# Tuning a minibinder against DinB

The target is damage-inducible protein DinB from Cytophagales, or possibly one domain of it.

Target sequence: MINTIDKLGAYNVWANETLLRHLDGLVANGATIPANVLRLFSHVLNAQSIWIGRLTGTPSPVKVWQEHDLAGLNYWHEQSTARFYGLAAAADETELHRLISYTNSVGESFTSQVSDIFTHLPIHGNYHRGQVAIKLREQGLEPINTDYITYCRELSAKAQAADVPSL

Starting binder: NHSEIRERLKEKLSEMKKRIADLLKALREAKEENNDEAVKELVEMLEEIFDKAFDIMEDSDASSKFEEELDDLMDEFFDLRN

The predicted pose of the binder on its target:
Amino acid sequence: MINTIDKLGAYNVWANETLLRHLDGLVANGATIPANVLRLFSHVLNAQSIWIGRLTGTPSPVKVWQEHDLAGLNYWHEQSTARFYGLAAAADETELHRLISYTNSVGESFTSQVSDIFTHLPIHGNYHRGQVAIKLREQGLEPINTDYITYCRELSAKAQAADVPSL
Amino acid sequence: NHSEIRERLKEKLSEMKKRIADLLKALREAKEENNDEAVKELVEMLEEIFDKAFDIMEDSDASSKFEEELDDLMDEFFDLRN
């Protein structure tokens, strides 16, 4: 039985790390990261902190569209990506079926199941990381592939290499 | 009623976009006049309304065209703020 929530969580860690390392590399090679790329990836990371806050009953340290520079992207990735995965990986059946009620900034109320939240954030991140790839290309910068199937292929390659022992 | 909520949020989002455009015009004028107090107040107002607008955008089922328009206004805001 494949634990899809755990696998999606691990994908999300890989995808955020992959994009962040790519942006670090672009700057190291003399590029300036476009403002809309910073805004989109800030949103990916901010959403993680917002949802962690909703899951844990604590206020978020960031707003959902708060802008970060590259140093800030690194910081909030470190603060939120592994923590979100840790919540998803540790969740038992009771937690996965728990309902969370919350309000948005204009007072509309929603209710979501925890298992849907754990599924939502990797998908939400994938959507916006796709927008980042487009915005990088529009500015003549090289994008990076953070697709789910690319991650799965890398896992399969690692598993096959581990099954072929050296002498 | 999710359909009614989405329609209501769509209307709020449209109103916020119009308000953002007005505030950006005022910010440009305040900067041209070197009115530092007005600039500070307008930046704070714009930060708050952008935050709310983007927060509800996915809940409103806004079109990709509307999203682009709001993002363009955000780019203008950052240019004026700096």

Every structure, gain, loss and neutral effect described here is a computational estimate, not a measurement.

## Positions across the binder's helices

Round 1. The starting binder, our first working design, has no reliably modelled placement on DinB. With K52Y in helix 2 and F78L in helix 3, is it predicted to become less sticky?

Result: Yes, less sticky, so both mutations are dropped. The placement stays uncertain, leaving no contacts to explain why.

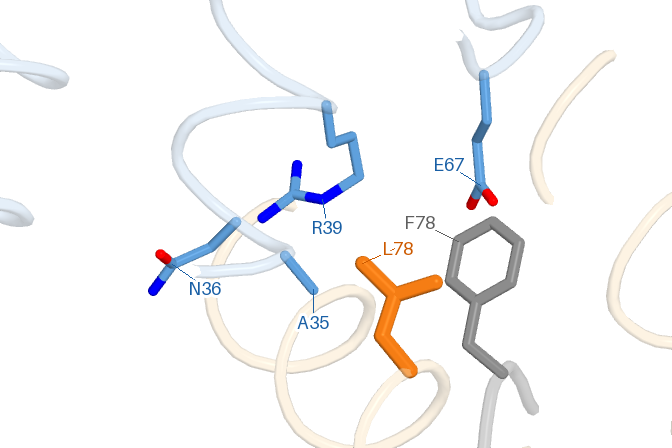
Binder F78L, old side chain gray and new orange, with target A35, N36, R39 and E67 in blue. Dashes in these pictures mark polar contacts in a single prediction; only those that persist from model to model count as bonds in the text.

Round 2. Does I5L, which shifts a side-chain branch in helix 1, make the modelled binder stickier?

Result: No, less sticky, and I5 stays. Neither version docks convincingly, so the cause is unclear.

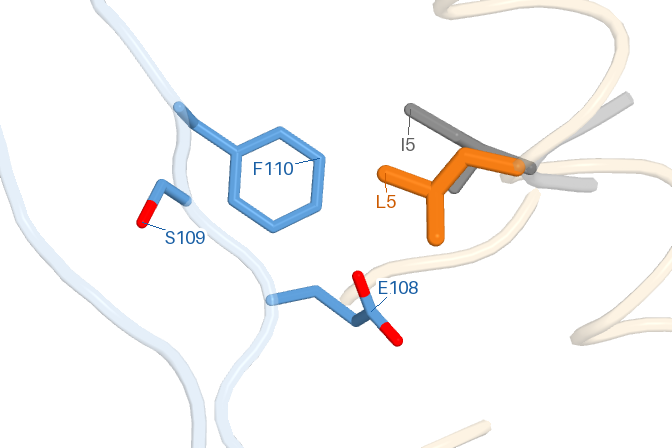
I5L with target E108, S109 and F110.

Round 3. Is combining E44K in helix 2 with L73M, M74F and F78S in helix 3 neutral for predicted binding?

Result: No, it is beneficial and gives a new working design, now with a definite placement. Binder F74 rests against target R39 and E67, S78 grazes that glutamate, and K44 and M73 make no lasting contact. An aromatic ring suits arginine's flat charged group, but no mutation can be credited alone.

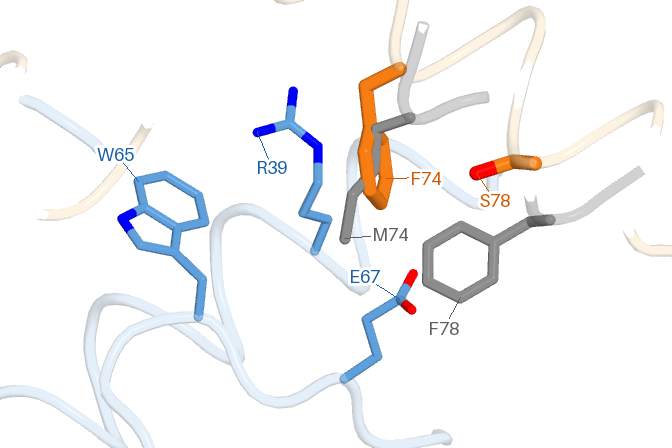
M74F and F78S with target R39, W65 and E67.

## The contact faces of helices 2 and 3

Round 4. Binder D55 touches target V64 and hydrogen-bonds to S105, while binder D71 forms a salt bridge with target R39. Are D55N and D71Y expected to reduce stickiness?

Result: Yes, and both are discarded. The docking becomes uncertain, perhaps because removing both acids disturbs those polar contacts.

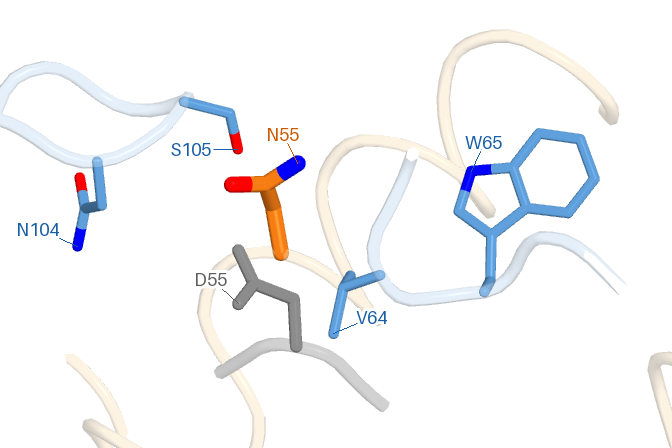
D55N with target V64, W65, N104 and S105.

Round 5. Binder D59 hydrogen-bonds to target N104 and lies against F110; binder F74 meets target R39 and E67. Do D59I and F74Q increase predicted stickiness?

Result: No, it falls sharply, and neither is kept. No clear binding position remains, plausibly through losing the hydrogen bond, the ring or both.

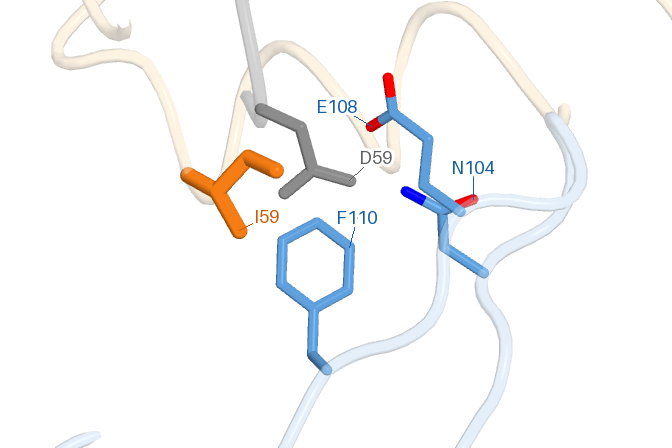
D59I with target N104, E108 and F110.

Round 6. The binder's E67 brushes target Y127, and binder R81 forms a salt bridge with the target's own E67. Is E67I with R81L computed to be neutral?

Result: No, the pair is detrimental and is dropped. The variant cannot be placed reliably; the missing salt bridge may contribute.

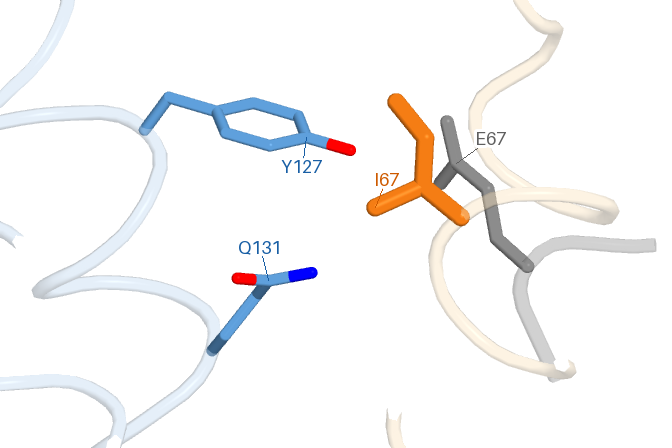
Binder E67I with target Y127 and Q131.

Round 7. Binder F54 leans on target R39 and W65, beside binder D55 at target V64 and S105. Do F54G and D55E make the modelled binder stickier?

Result: Yes, and both join the working design. G54 retains a backbone hydrogen bond to target W65, while E55 keeps aspartate's contacts and adds target N104. Binder K52 loses touch with target V106. Longer reach or reduced crowding could explain the gain.

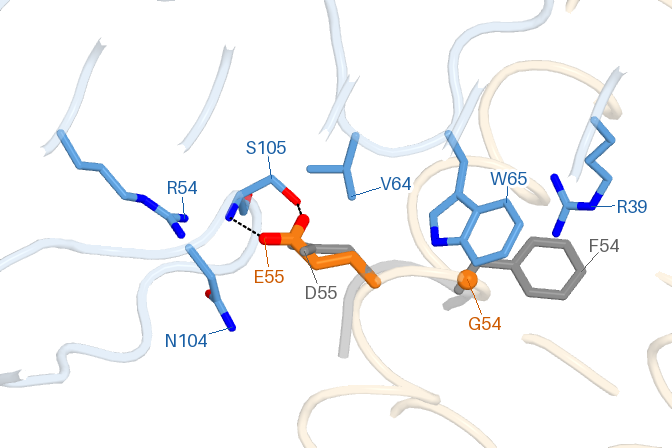
F54G and D55E with target R39, V64, W65, N104 and S105.

Round 8. Binder E55 spans target V64, N104 and S105, while binder E67 skims target Y127 and Q131. With E55D and E67Y, does predicted stickiness drop?

Result: Yes, so both glutamates stay. D55 holds target S105 but lets go of V64 and N104. Y67 meets target L40 and H128, and binder E58 stops pressing on target H43. These shifts apparently outweigh a salt bridge gained between binder D71 and target R39.

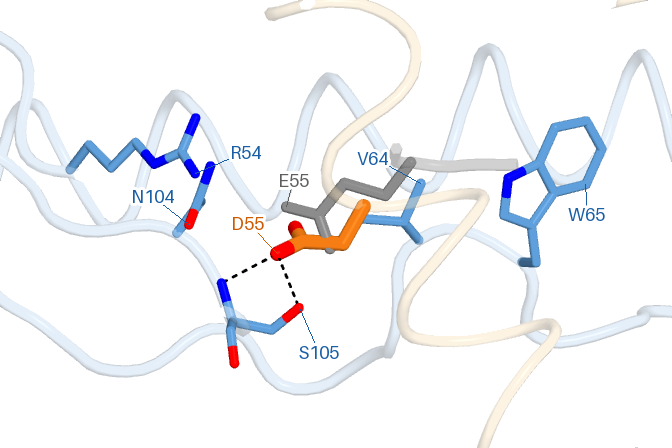
E55D with target V64, N104 and S105.

## The target's histidines and the patch around F110

Round 9. Binder E58 hydrogen-bonds to target H43, H124 and H128. Is E58Q neutral as far as predicted binding goes?

Result: No, it is highly detrimental and is rejected. The binder loses its defined placement. Glutamine is about glutamate's size, suggesting that the histidine cluster needs the charged carboxylate.

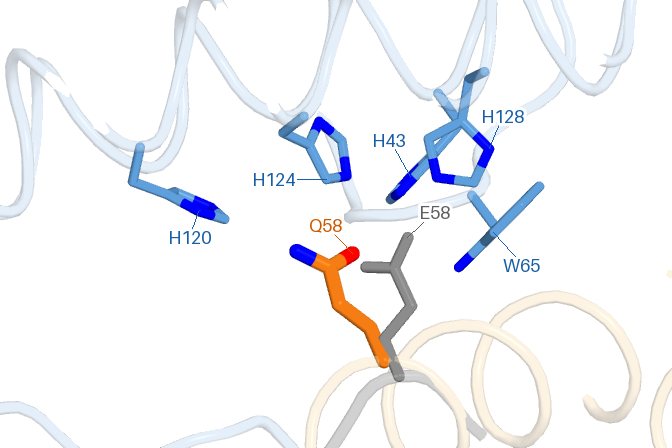
E58Q overlaid on the earlier design's pose, with target H43, H124 and H128.

Round 10. Binder I5 nestles against target E108 and F110, and binder R81 pairs with target E67. Are I5W and R81Q predicted to make the binder less sticky?

Result: Yes, far less, and neither is kept. No dependable docking emerges; tryptophan's bulk or the lost charge could be responsible.

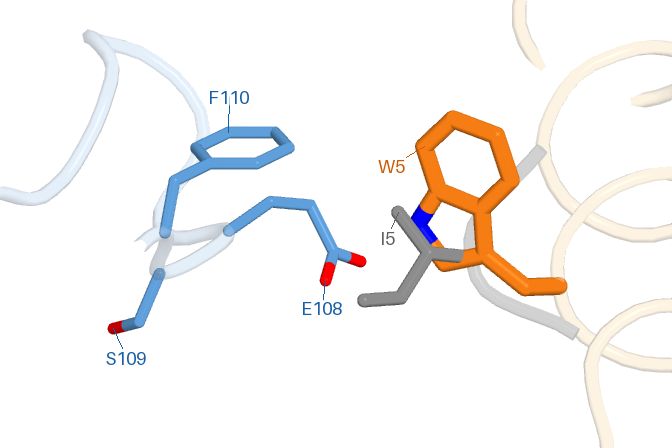
I5W overlaid on the earlier design's pose, with target E108, S109 and F110.

Round 11. Binder E67 only grazes target Y127 and Q131. Does E67W raise computed stickiness?

Result: No, it lowers it, so glutamate stays. Yet the ring contacts target W65 and H128, binder E58 settles against target H124, and binder D71 bridges to target R39. As with tyrosine, a large ring may disturb the histidines' polar surroundings.

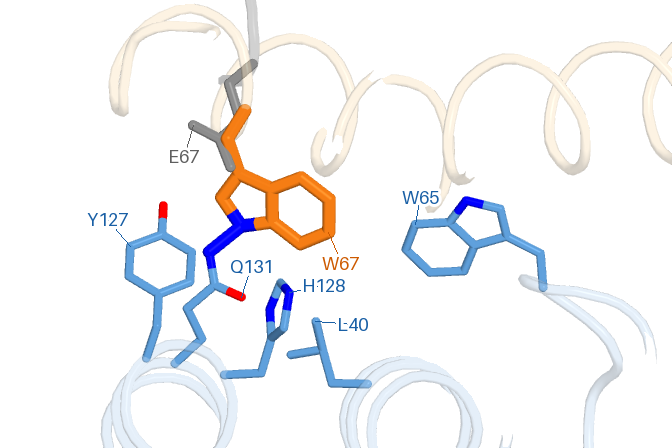
Binder E67W with target W65, Y127, H128 and Q131.

Round 12. Binder E58 engages the target's histidines, and binder R81 the target's E67. Is E58A with R81L expected to be neutral?

Result: No, the pair is strongly detrimental and is discarded. The placement becomes unreliable. Given E58Q, losing the carboxylate may suffice, though a salt bridge goes too.

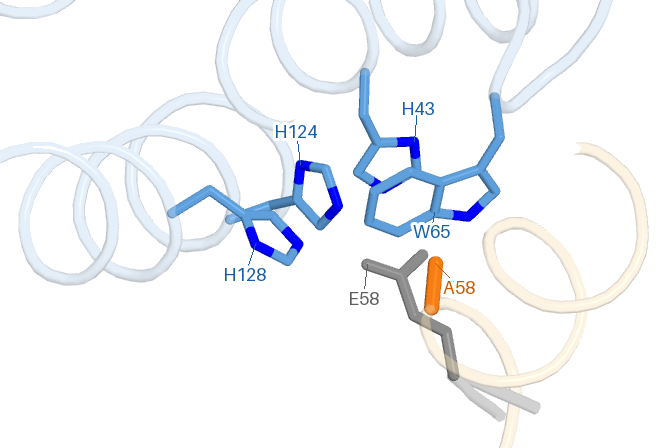
E58A overlaid on the earlier design's pose, with target H43, H124 and H128.

## Around the target's N104 to F110 stretch

Round 13. Binder I56, in helix 2, sits against target V106. With I56V, does the modelled binder become less sticky?

Result: No, it becomes stickier, and V56 is carried forward. Valine keeps that contact, while binder F74 gains target A35. The smaller side chain may let the helices settle better.

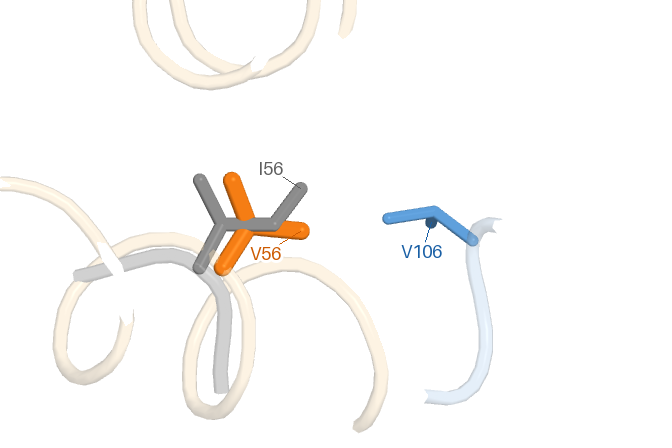
I56V with target V106.

Round 14. Binder I5 still touches target E108 and F110, and R81 still pairs with target E67. Do I5M and R81H improve predicted stickiness?

Result: No, it drops steeply, and both are rejected. M5 touches only target F110, and H81 has no stable partner. Binder D71 and D75 gain salt bridges to target R39, and binder E47 escapes target E67's like charge. However, backbone hydrogen bonds from binder F50 to target R39 and binder D51 to target Q66 vanish, suggesting an unfavorable shift.

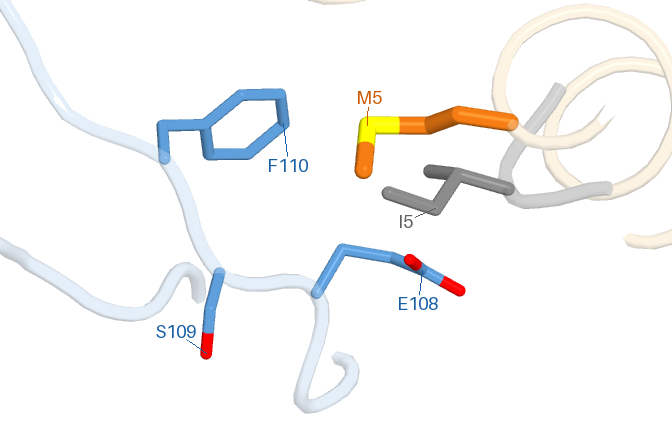
I5M with target E108, S109 and F110.

Round 15. Is I5K, placing a positive charge by target E108 and F110, neutral for predicted binding?

Result: Yes, roughly neutral, so the working design stands. Lysine keeps both contacts and hydrogen-bonds to target S109's backbone, a gain perhaps offset by partly burying its charge.

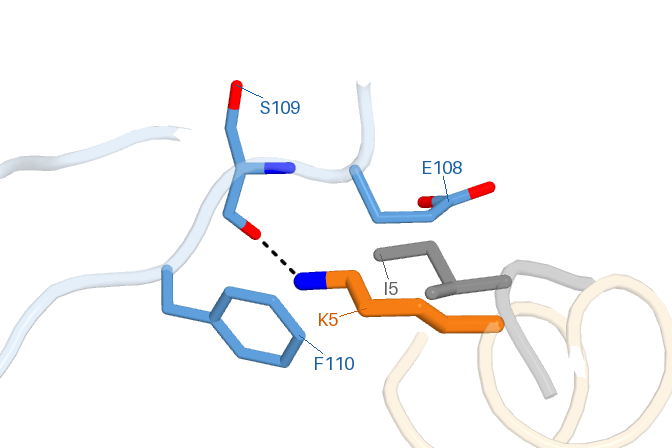
I5K with target E108, S109 and F110.

Round 16. With I5Q, an uncharged amide at that same patch, is the binder expected to become less sticky?

Result: No, stickier, and Q5 is adopted. It preserves the packing and hydrogen-bonds to both target E108 and the S109 backbone. The bond to E108 may be its advantage over lysine.

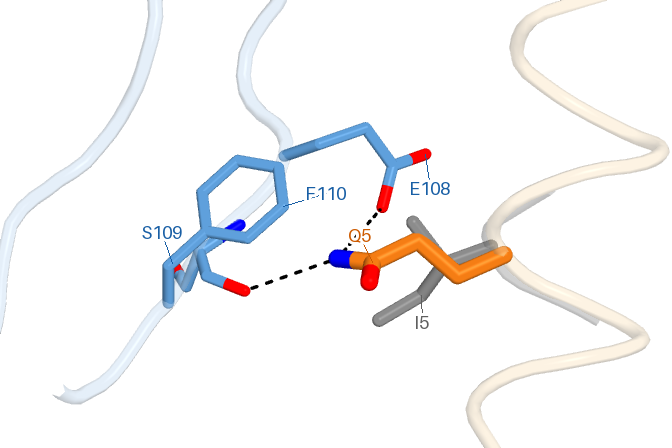
I5Q with target E108, S109 and F110.

Round 17. Binder L9 in helix 1 touches target E108, while binder D61 in a loop has no consistent partner. Do L9M and D61G make the modelled binder stickier?

Result: Yes, and both enter the working design. M9 reaches target F110 as well as E108, and G61 remains unengaged. Binder E67 gains a hydrogen bond to target Q131, while binder E58 leaves target W65. Methionine's reach or a more flexible loop could be responsible.

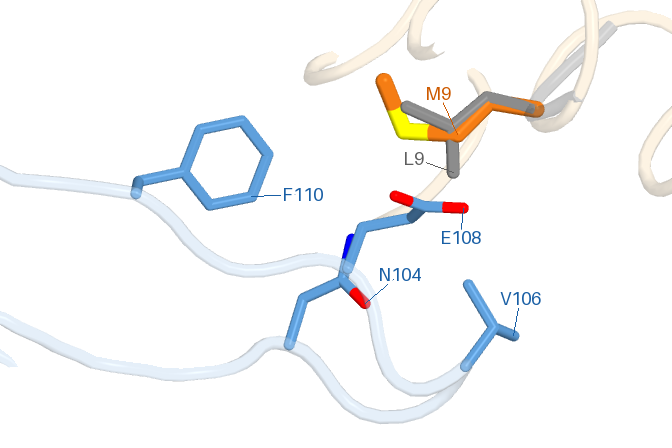
L9M with target V106, E108 and F110.

Round 18. Binder D51 hydrogen-bonds to the target backbone from V64 to Q66, E58 to the target histidines, and D59 to target N104. Binder F74 covers target A35, N36, R39 and E67. Are D51E, E58R, D59N and F74M together predicted to be neutral?

Result: No, they are severely detrimental, and none is kept. No trustworthy placement survives. Reversing the charge at position 58 is a likely cause, though it is not isolated here.

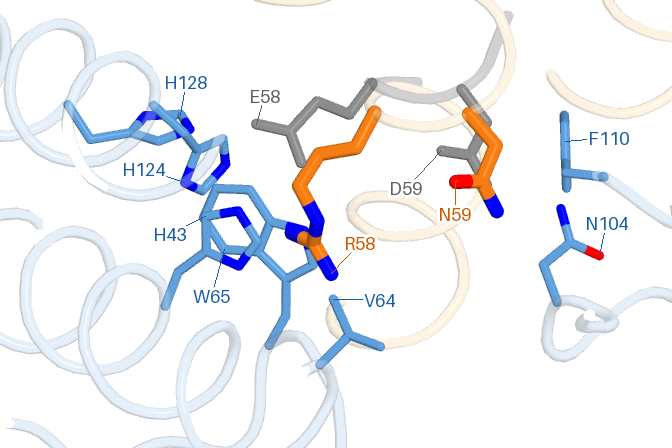
E58R and D59N overlaid on the earlier design's pose, with target H43, N104, F110, H124 and H128.

## What DinB wants from a binder

The best design comes from round 17 and is predicted to bind far better than the start. It carries I5Q, L9M, E44K, F54G, D55E, I56V, D61G, L73M, M74F and F78S.

Final binder: NHSEQRERMKEKLSEMKKRIADLLKALREAKEENNDEAVKELVKMLEEIFDKAGEVMEDSGASSKFEEELDDMFDEFSDLRN

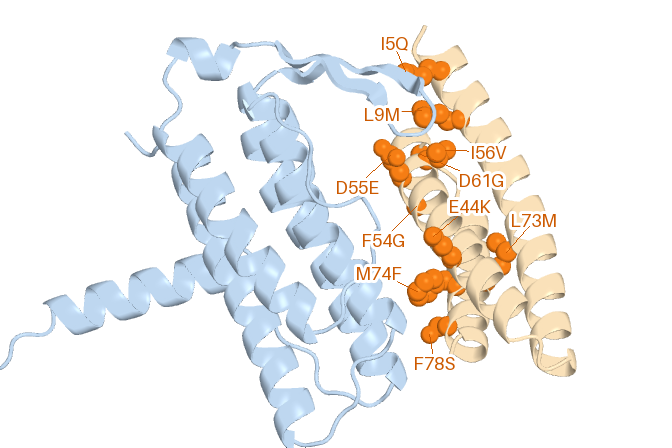
The final complex, target pale blue and binder pale orange, with side chains that differ from the start as orange spheres.

The predictions favor an acidic helix 2, most clearly E58 facing target H43, H124 and H128. Around it, binder D51 holds the target's V64 to Q66 backbone, E55 and D59 engage target S105 and N104, and compact V56 suits target V106.

On helix 1, they favor glutamine at position 5 for hydrogen bonds to target E108 and S109, with flexible M9 against target F110. On helix 3, the favored design sets aromatic F74 against target R39, acidic E67 and D71 against target Q131 and K135, and basic R81 against target E67.

They argue against removing the binder's charge at 58 or adding large rings at 67. Every variant replacing binder D59, F74 or R81 also fares worse, although always alongside other mutations. Extra contacts alone do not guarantee better predicted binding.